# Side-chain changes in a minibinder against GreA

The target is transcription elongation factor GreA from Chloroflexota.

Target sequence: MTDKPFYLTKEGRAKLEAEIEELETTGRMEVAERIRQAKELGDISESGEYEDAKNKQAFLEGRIREIRNILNNAQMIEEDGDNREVRLGSSVTIRYEDGEEEEWMIVGAAEASPRDGKISNESPIGSALMGKRARQKATASTPSGVMKMTVVKIR

Starting binder sequence: PSPALRLFLEVHAALLEEARRRGLSAARLARRFALFGPPPTDDDPDEDIFERIREEREVFEEFVAER

This is the structural model for those sequences.
């Protein structure tokens, strides 16, 4: 069993709360409009456009349930905690072998967004960094080989 | 390895080689791929392996477009 609590930052929780509010208001209204429009096309398009609209409704309601489950079972990450070791909520500066540096915030899978600088503790890079201290080396295994990193700084 | 896993490994390597051929950093692209979950294995369902192939192709296209 890999049944784990959902770990969220304060920002991550706020984003999910905003998403579910949008889905419950605008999202439902848009899906209801699509269903209404599909019915206006009559019997000829019923199996096509109506079924597509019903599938979007099911997806919408499924996402709402998923977000509710996350929010109901979330554990908040301590963002100002001890920075001696990389942990959930740490911001970590790493250096690769070619000297390039990157900074990542380590978060739970539900909040991971590499474009926002947040990587999952379950990713190859994230998992390799968990528990490391400043100046320690970490390695991640990839299909193309071993990726070596050094922890430069933890905040 | 399964045919699906063999295809994944071939595509993964081909994307890195194509980055090199275009004069882009294969090392940077490899780092982008490493932000996903663990690499697929023979224990993974074929459909999950095919999805990972699609994800790496999308990452490659975004990587190329950033120039």
């Amino acid at each position: 069993m890999t049944d784990k609590p959902f770990y969220l930052t304060k920002e991550g929780r706020a984003k999910l709360e905003a998403e579910i509010e949008e889905l419950e208001t605008t999202g439902r209204m848009e899906v209801a409009e699509r269903i209404r429009q599909a019915k206006e096309l009559g019997d000829i398009s019923e199996s096509g456009e109506y079924e597509d609209a019903k599938n979007k409704q099911a997806f919408l309601e499924g996402r709402i349930r998923e977000i509710r489950n996350i929010l109901n079972n979330a554990q908040m990450i301590e963002e100002d905690g001890d920075n001696r070791e990389v942990r959930l909520g740490s911001s970590v500066t790493i250096r690769y072998e070619d000297g390039e540096e990157e900074e990542w915030m380590i978060v739970g899978a539900a909040e991971a967004s590499p474009r926002d600088g947040k990587i999952s503790n379950e990713s190859p890079i994230g998992s390799a960094l968990m528990g490391k201290r400043a100046r320690q080396k970490a390695t991640a295994s990839t299909p193309s080989g071993v990726m070596k990193m050094t922890v430069v700084k933890i905040r | 390895p399964s045919p699906a896993l063999r295809l994944f490994l071939e595509v993964h390597a081909a994307l890195l080689e194509e980055a090199r051929r275009r004069g882009l950093s294969a090392a940077r692209l490899a780092r982008r791929f490493a932000l996903f979950g663990p690499p697929p294995t023979d224990d993974d369902p074929d459909e999950d392996i095919f999805e990972r192939i699609r994800e790496e192709r999308e990452v490659f296209e975004e990587f190329v477009a950033e120039r």

All structures and shifts in binding described here are computed predictions, unconfirmed by measurement.

## Step 1

Is the R31N/A34E/P38N variant worth pursuing for binding?

No, it is predicted to bind worse than the template (the best design so far, here the starting binder). In the template's second helix, Arg31 forms salt bridges with target Asp98 and Glu100 and lies against Tyr96 and Met147. Binder Ala34 meets target Ile125 and Met147, while binder loop residue Pro38 grazes target Glu122. The variant has no reliable pose. Lost charge pairing or an acid beside hydrophobic residues could be responsible, but no change is isolated.

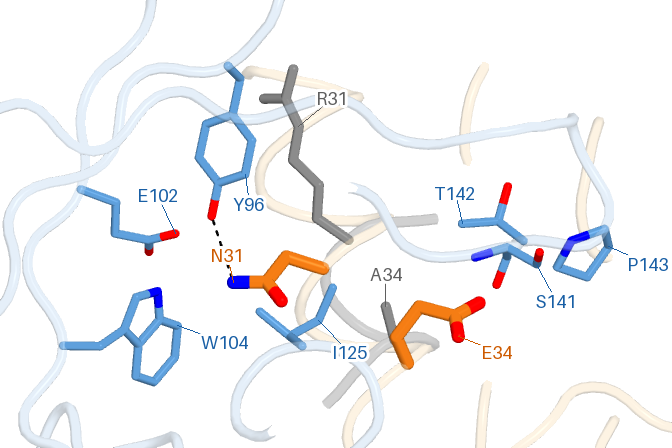
R31N/A34E near target Tyr96, Trp104 and Ile125, with old side chains gray, new ones orange and target residues blue. Only one of the repeated predictions is pictured each time, with dashes for its possible hydrogen bonds; the text goes by what most predictions agree on, which may be fewer bonds.

## Step 2

How does A30M affect the binder's affinity for the target?

It has no discernible effect on predicted affinity. Ala30, in the binder's second helix, only brushes target Ser144 and Met147, whereas the longer methionine rests against both. The added contact brings no evident benefit, and the template keeps alanine.

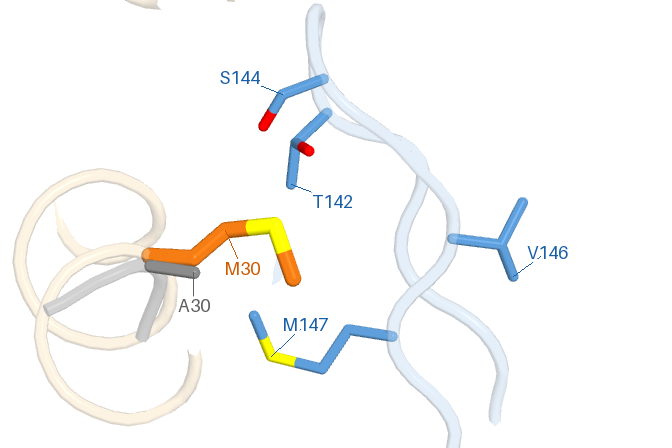
A30M beside target Ser144 and Met147.

## Step 3

Does P39V reduce binding to the target?

No, it greatly increases predicted binding, and this variant becomes the template. Proline and valine at this binder loop position both sit against target Pro143. Valine allows the backbone more freedom, but the contacts do not explain the gain.

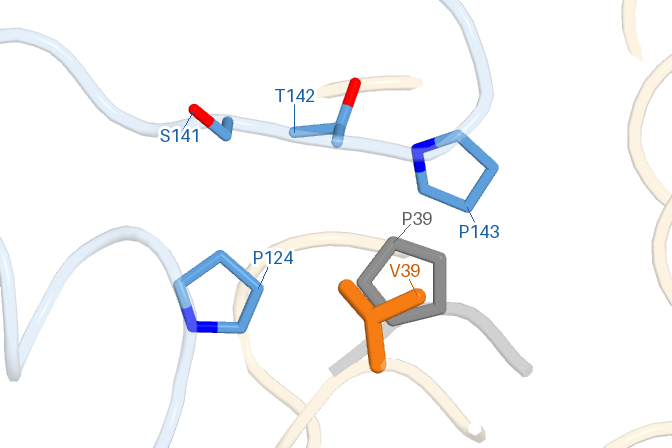
P39V near target Pro124, Thr142 and Pro143.

## Step 4

Is the R31V variant worth pursuing for binding?

No, it is expected to bind worse, so Arg31 stays. Valine keeps the contacts with target Tyr96 and Met147 and adds Trp104, but cannot form arginine's salt bridges to Asp98 and Glu100. Binder Arg28 also loses its bridge to target Glu100, and binder Ala34 loses its contact with target Pro124 and its backbone hydrogen bond to Ile125. New contacts from binder Ser25 and Ala27 apparently fail to compensate.

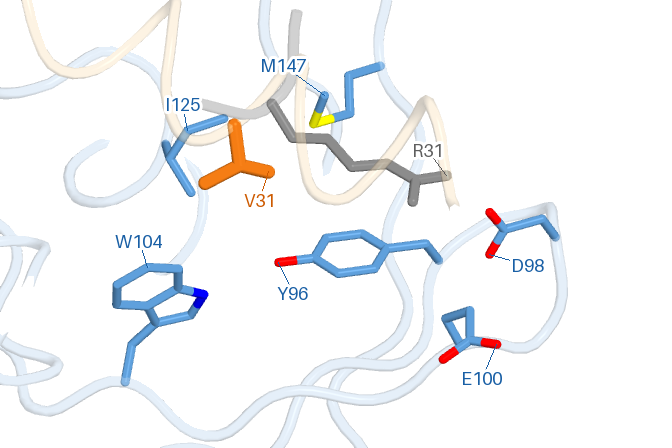
R31V among target Tyr96, Asp98, Glu100, Trp104 and Met147.

## Step 5

What effect does H12V have on affinity?

Predicted affinity decreases, and the template is unchanged. His12, in the binder's first helix, leans on target Pro143, and valine reaches Ser144 as well. Binder Ala34 and Val39 pick up target Thr142, while Ala34 leaves target Pro124. The added contacts do not make a better design, perhaps because a branched, nonpolar side chain suits this site poorly.

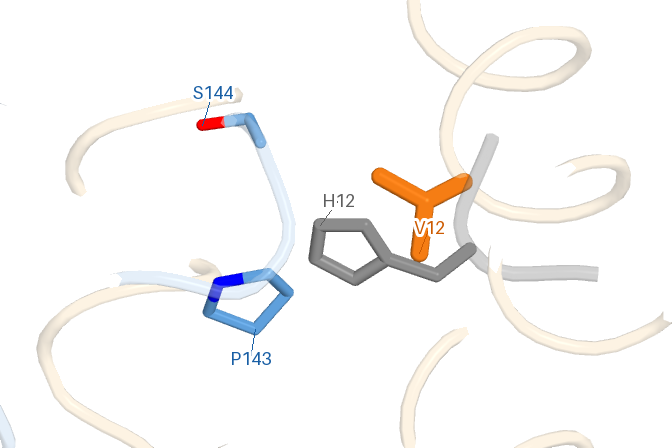
H12V beside target Pro143 and Ser144.

## Step 6

Does H12T reduce binding to the target?

Yes, it sharply reduces predicted binding, so His12 remains. Threonine still meets target Pro143, and binder Ala34 and Val39 gain target Thr142, but Ala34 parts from target Pro124 and Met147. Like valine, threonine branches close to the backbone, which helices tend to disfavor, and this may disturb the binder's fit.

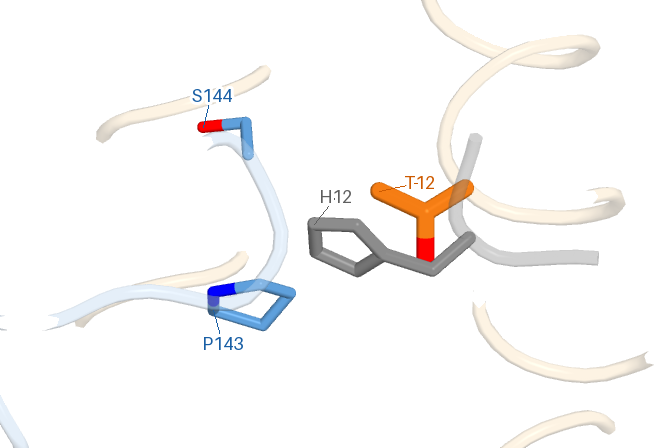
H12T beside target Pro143 and Ser144.

## Step 7

Is the R31H variant worth pursuing for binding?

No, it is predicted to bind far worse and is set aside. It cannot be placed reliably on the target, so its contacts are unknown. Histidine is shorter than arginine and mostly uncharged, making it an unlikely substitute in the salt bridges to target Asp98 and Glu100.

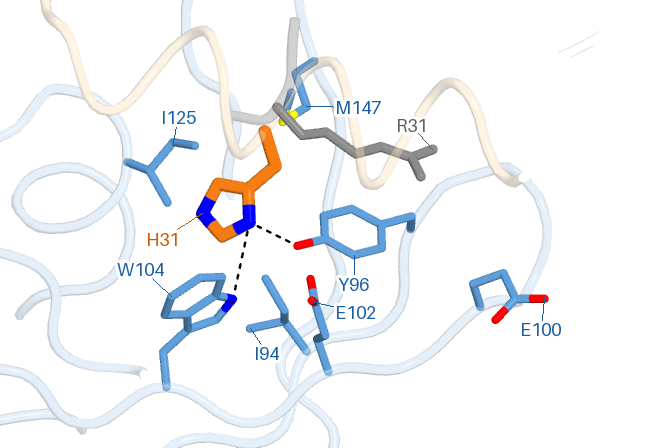
R31H near target Tyr96, Glu100, Trp104 and Met147.

## Step 8

How does H12F affect affinity for the target?

Computed affinity falls steeply, and the template keeps histidine. Phenylalanine retains target Pro143 and adds Ser144, and binder Val39 gains target Thr142. However, binder Ala34 loses target Pro124 and Met147, and binder Pro38 loses target Glu122. The larger, nonpolar ring may fit locally at the expense of the rest of the interface.

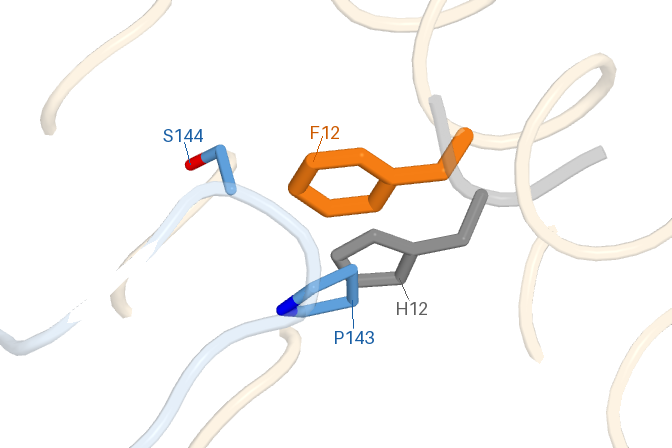
H12F beside target Pro143 and Ser144.

## Step 9

Does R20E/F36M/V39P reduce binding to the target?

No, it greatly increases predicted binding, and all three changes enter the template. Position 20, in the binder's first helix, has no lasting target contact before or after. In the binder's loop, Phe36 skims target Glu122, Ser123 and Pro124, while Met36 skims only Ser123 and Pro124. The restored Pro39 meets target Pro143, as valine did. Binder Ala34 loses target Pro124, and binder Leu35 loses target Pro114.

These contacts do not account for the gain. Since valine helped in step 3, the return to proline need not be beneficial in itself.

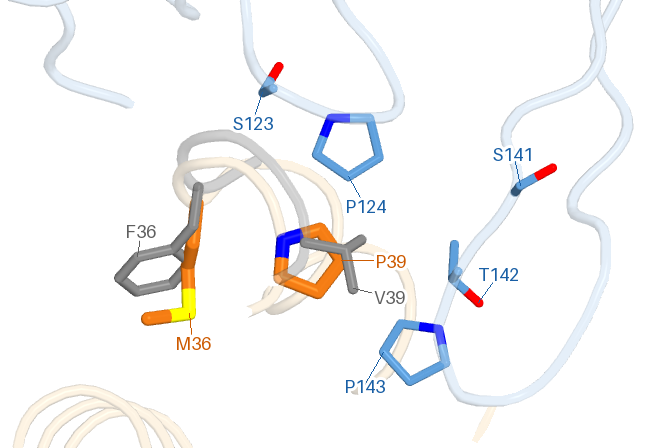
F36M/V39P near target Ser123, Pro124 and Pro143.

## Step 10

Is the G37I variant worth pursuing for binding?

No, its modelled binding is far worse, so Gly37 stays. Either residue in this binder loop makes only glancing contact with target Pro124. Binder His12 gains a hydrogen bond to target Ser144, while binder Pro38 loses target Glu122. The loop may need a backbone shape that glycine adopts more easily than isoleucine.

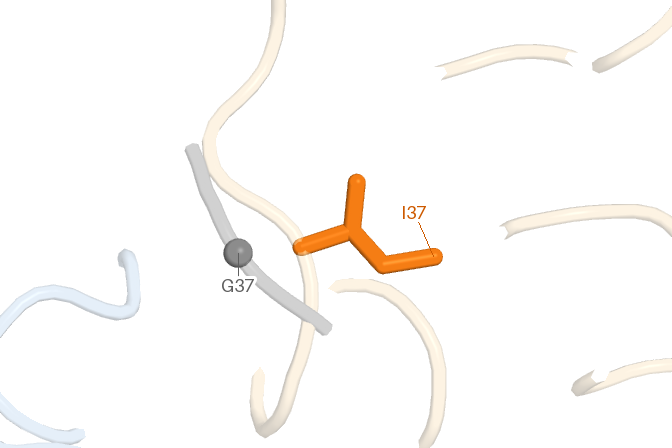
G37I, with no target residue close enough to be drawn.

## Step 11

What effect does A30Y/L35Y/P38T have on affinity?

Predicted affinity drops greatly, and the template stands. Leu35, in its second helix, nestles against target Trp104, Ile119 and Ile125. Its Ala30 brushes target Ser144 and Met147, and its Pro38 rests on target Glu122. No dependable pose emerges for the variant. Tyrosine may be too bulky for leucine's hydrophobic patch, though either other change could contribute.

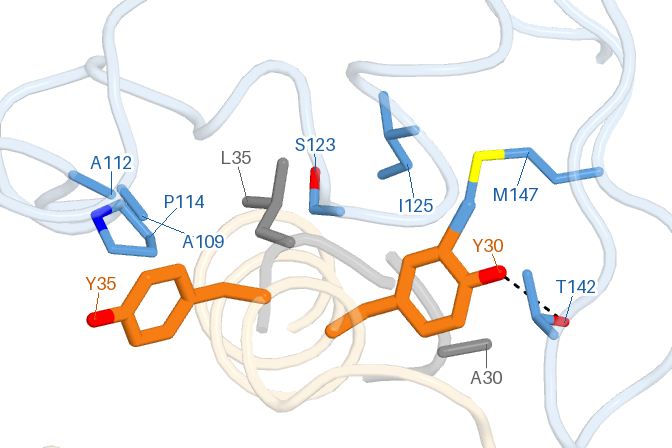
A30Y/L35Y near target Pro114, Ile125 and Met147.

## Step 12

Does L9A/H12V/R31F reduce binding to the target?

Yes, predicted binding is much reduced, and nothing is carried forward. In the template, Leu9 grazes target Pro143, His12 lies against target Pro143 and Ser144, and Arg31 pairs with target Asp98 and Glu100. The variant's placement is uncertain. Phenylalanine cannot form salt bridges, and H12V alone hurt an earlier template, but each change's share is unknown.

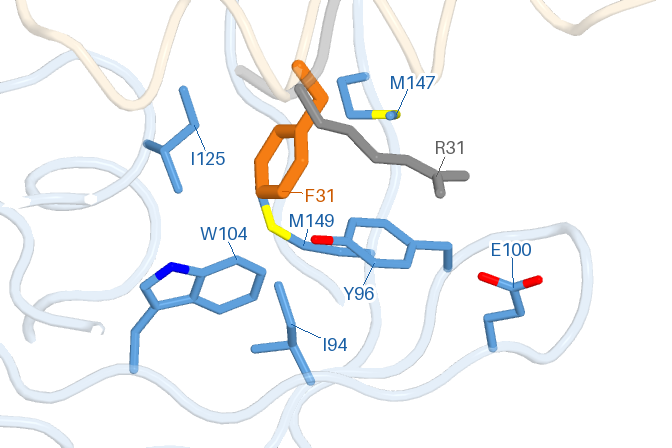
R31F near target Tyr96, Glu100, Trp104 and Met147.

## Step 13

Is the F8M/L35Q/G37L variant worth pursuing for binding?

No, it is expected to bind far worse and is dropped. In the binder's first helix, Met8 scarcely reaches target Pro143, where Phe8 sat, although binder Leu9 now settles against that proline. Binder Gln35 keeps target Trp104 and Ile119, loses Ile125, and adds a hydrogen bond to Glu102 and a backbone one to Ser123. Binder Leu37 brushes target Ser123 as well as Pro124. The polar gains may not repay the lost hydrophobic packing, but the changes cannot be separated.

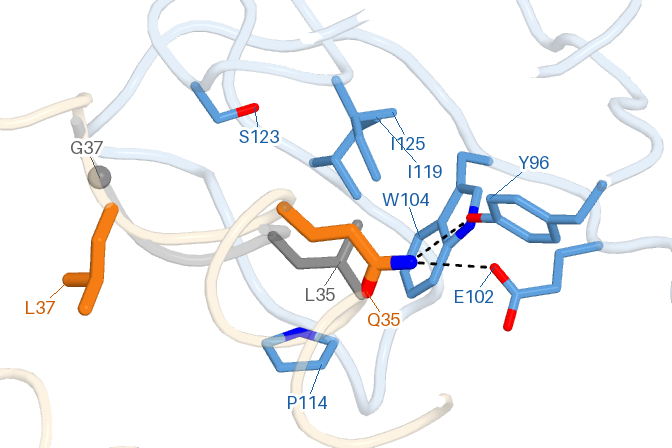
L35Q/G37L near target Glu102, Trp104, Ile119, Ser123 and Ile125.

## Step 14

How does F8T affect affinity for the target?

Predicted affinity decreases greatly, so Phe8 is retained. Its ring lies against target Pro143, a commonly favorable pairing of aromatic and proline rings. The variant yields no trustworthy pose, but small, polar threonine probably cannot supply a comparable surface.

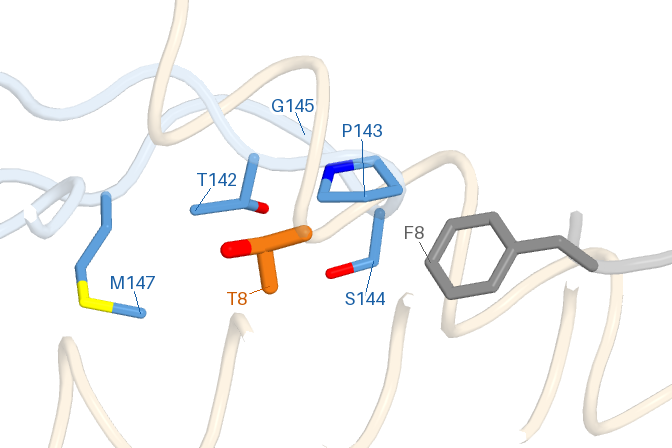
F8T, laid onto the template's pose, near target Thr142, Pro143 and Ser144.

## Step 15

Does R28Q reduce binding to the target?

No, predicted binding holds about level, and the template stays as it is. Arg28, in the binder's second helix, forms a salt bridge with target Glu100, which neutral glutamine hardly reaches. This bridge appears dispensable, perhaps because binder Arg31 also pairs with that acid.

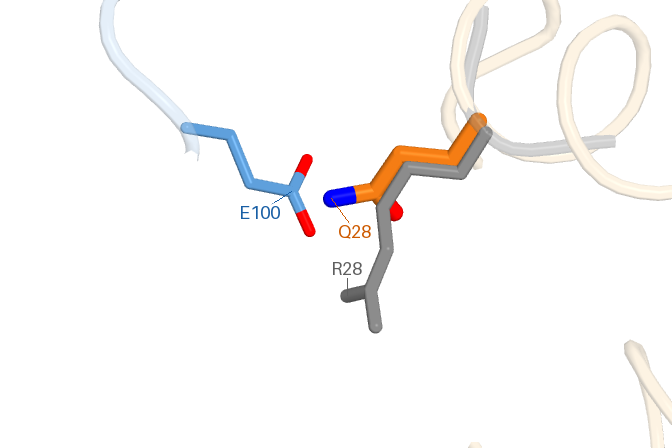
R28Q beside target Glu100.

## Step 16

Is the H12N variant worth pursuing for binding?

Not for binding, which is predicted to be about unchanged, so His12 stays. Histidine rests against target Pro143 and Ser144, whereas asparagine touches them only lightly. Valine, threonine and phenylalanine kept closer contact yet harmed an earlier template. The similar polar groups of histidine and asparagine may therefore matter more than packing here.

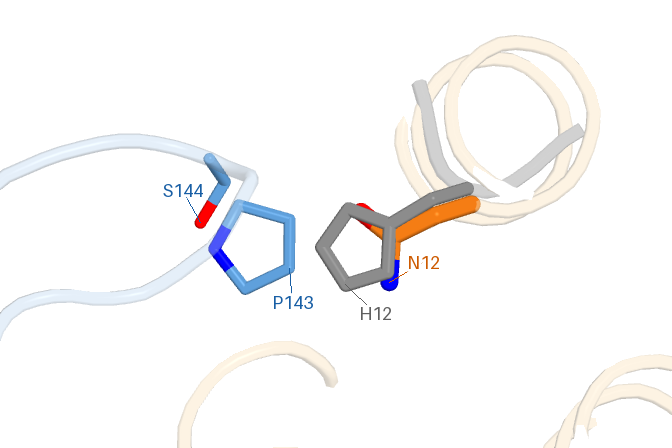
H12N beside target Pro143 and Ser144.

## Step 17

What effect does L16Y/L35H/G37L have on affinity?

Computed affinity is far lower, and the template is kept. Its Leu16, in the first helix, and Gly37 only skim target Ser144 and Pro124, respectively, while its Leu35 engages target Trp104, Ile119 and Ile125. The variant has no well-defined pose. A polar ring on that patch or the loss of the loop glycine could be costly, though neither is tested alone here.

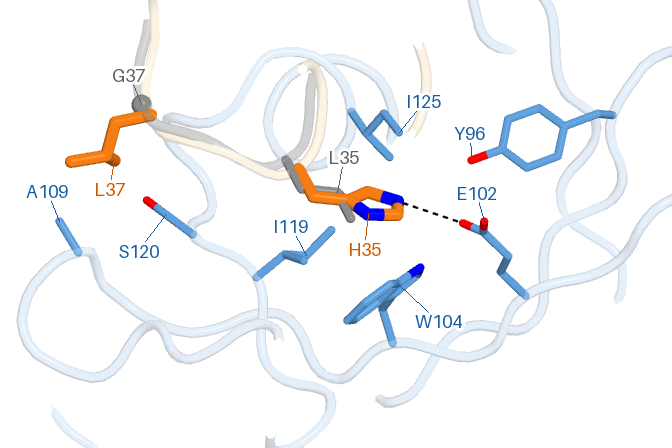
L35H/G37L near target Trp104, Ile119 and Ile125.

## Step 18

Does H12P/L35A/V59A reduce binding to the target?

Yes, it greatly reduces predicted binding and is not adopted. With no reliable pose, the reasons are tentative. Proline may distort the binder's first helix where His12 meets target Pro143 and Ser144, and alanine lacks Leu35's reach toward target Trp104, Ile119 and Ile125. Val59, in the binder's third helix, makes no consistent target contact but could matter for folding.

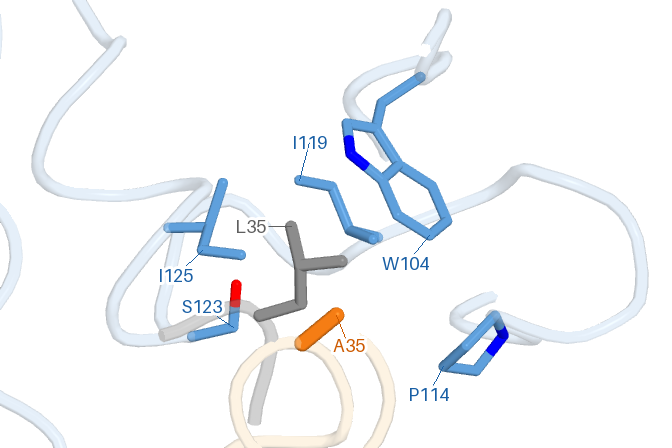
L35A near target Trp104, Ile119 and Ile125.

## The resulting design and what the target wants

The best design overall is the variant from step 9: PSPALRLFLEVHAALLEEAERRGLSAARLARRFALMGPPPTDDDPDEDIFERIREEREVFEEFVAER

It is predicted to bind far better than the starting binder. Because position 39 returns to proline, it differs only by R20E/F36M. That pair carries the net gain, although neither change is tested alone and the contacts do not explain it.

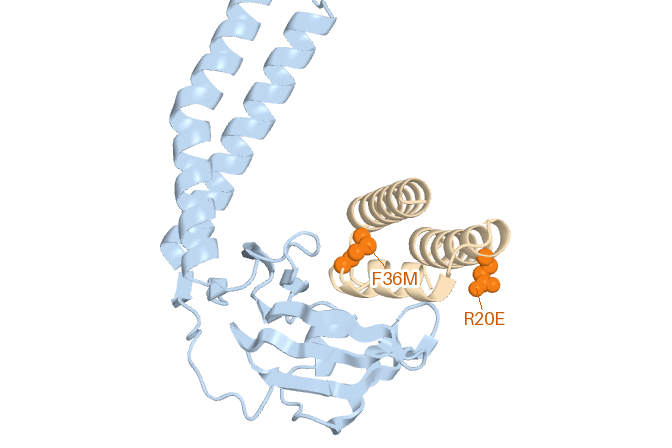
The whole final complex, with the target pale blue, the binder pale orange and the side chains that differ from the start as orange spheres.

The predictions favor arginine at binder position 31, where it can pair with target Asp98 and Glu100 while lying against Tyr96 and Met147. They also appear to favor leucine at 35, against target Trp104, Ile119 and Ile125, and a small alanine at 34, whose backbone hydrogen-bonds to target Ile125. Those two positions are varied only alongside others, so the evidence is weaker.

Around target Pro143, the predictions favor an aromatic ring at binder position 8 and histidine or asparagine at 12. In the binder's loop they favor glycine at 37, with Pro38 meeting target Glu122 and either proline or valine at 39. Binder Glu20 and Met36 are best kept together, while position 28 tolerates glutamine and 30 tolerates methionine.

On the binder, the predictions argue against removing the charge at 31, placing valine, threonine or phenylalanine at 12, shrinking Phe8 to threonine, adding bulk at 37 and, less certainly, making 35 polar, aromatic or small.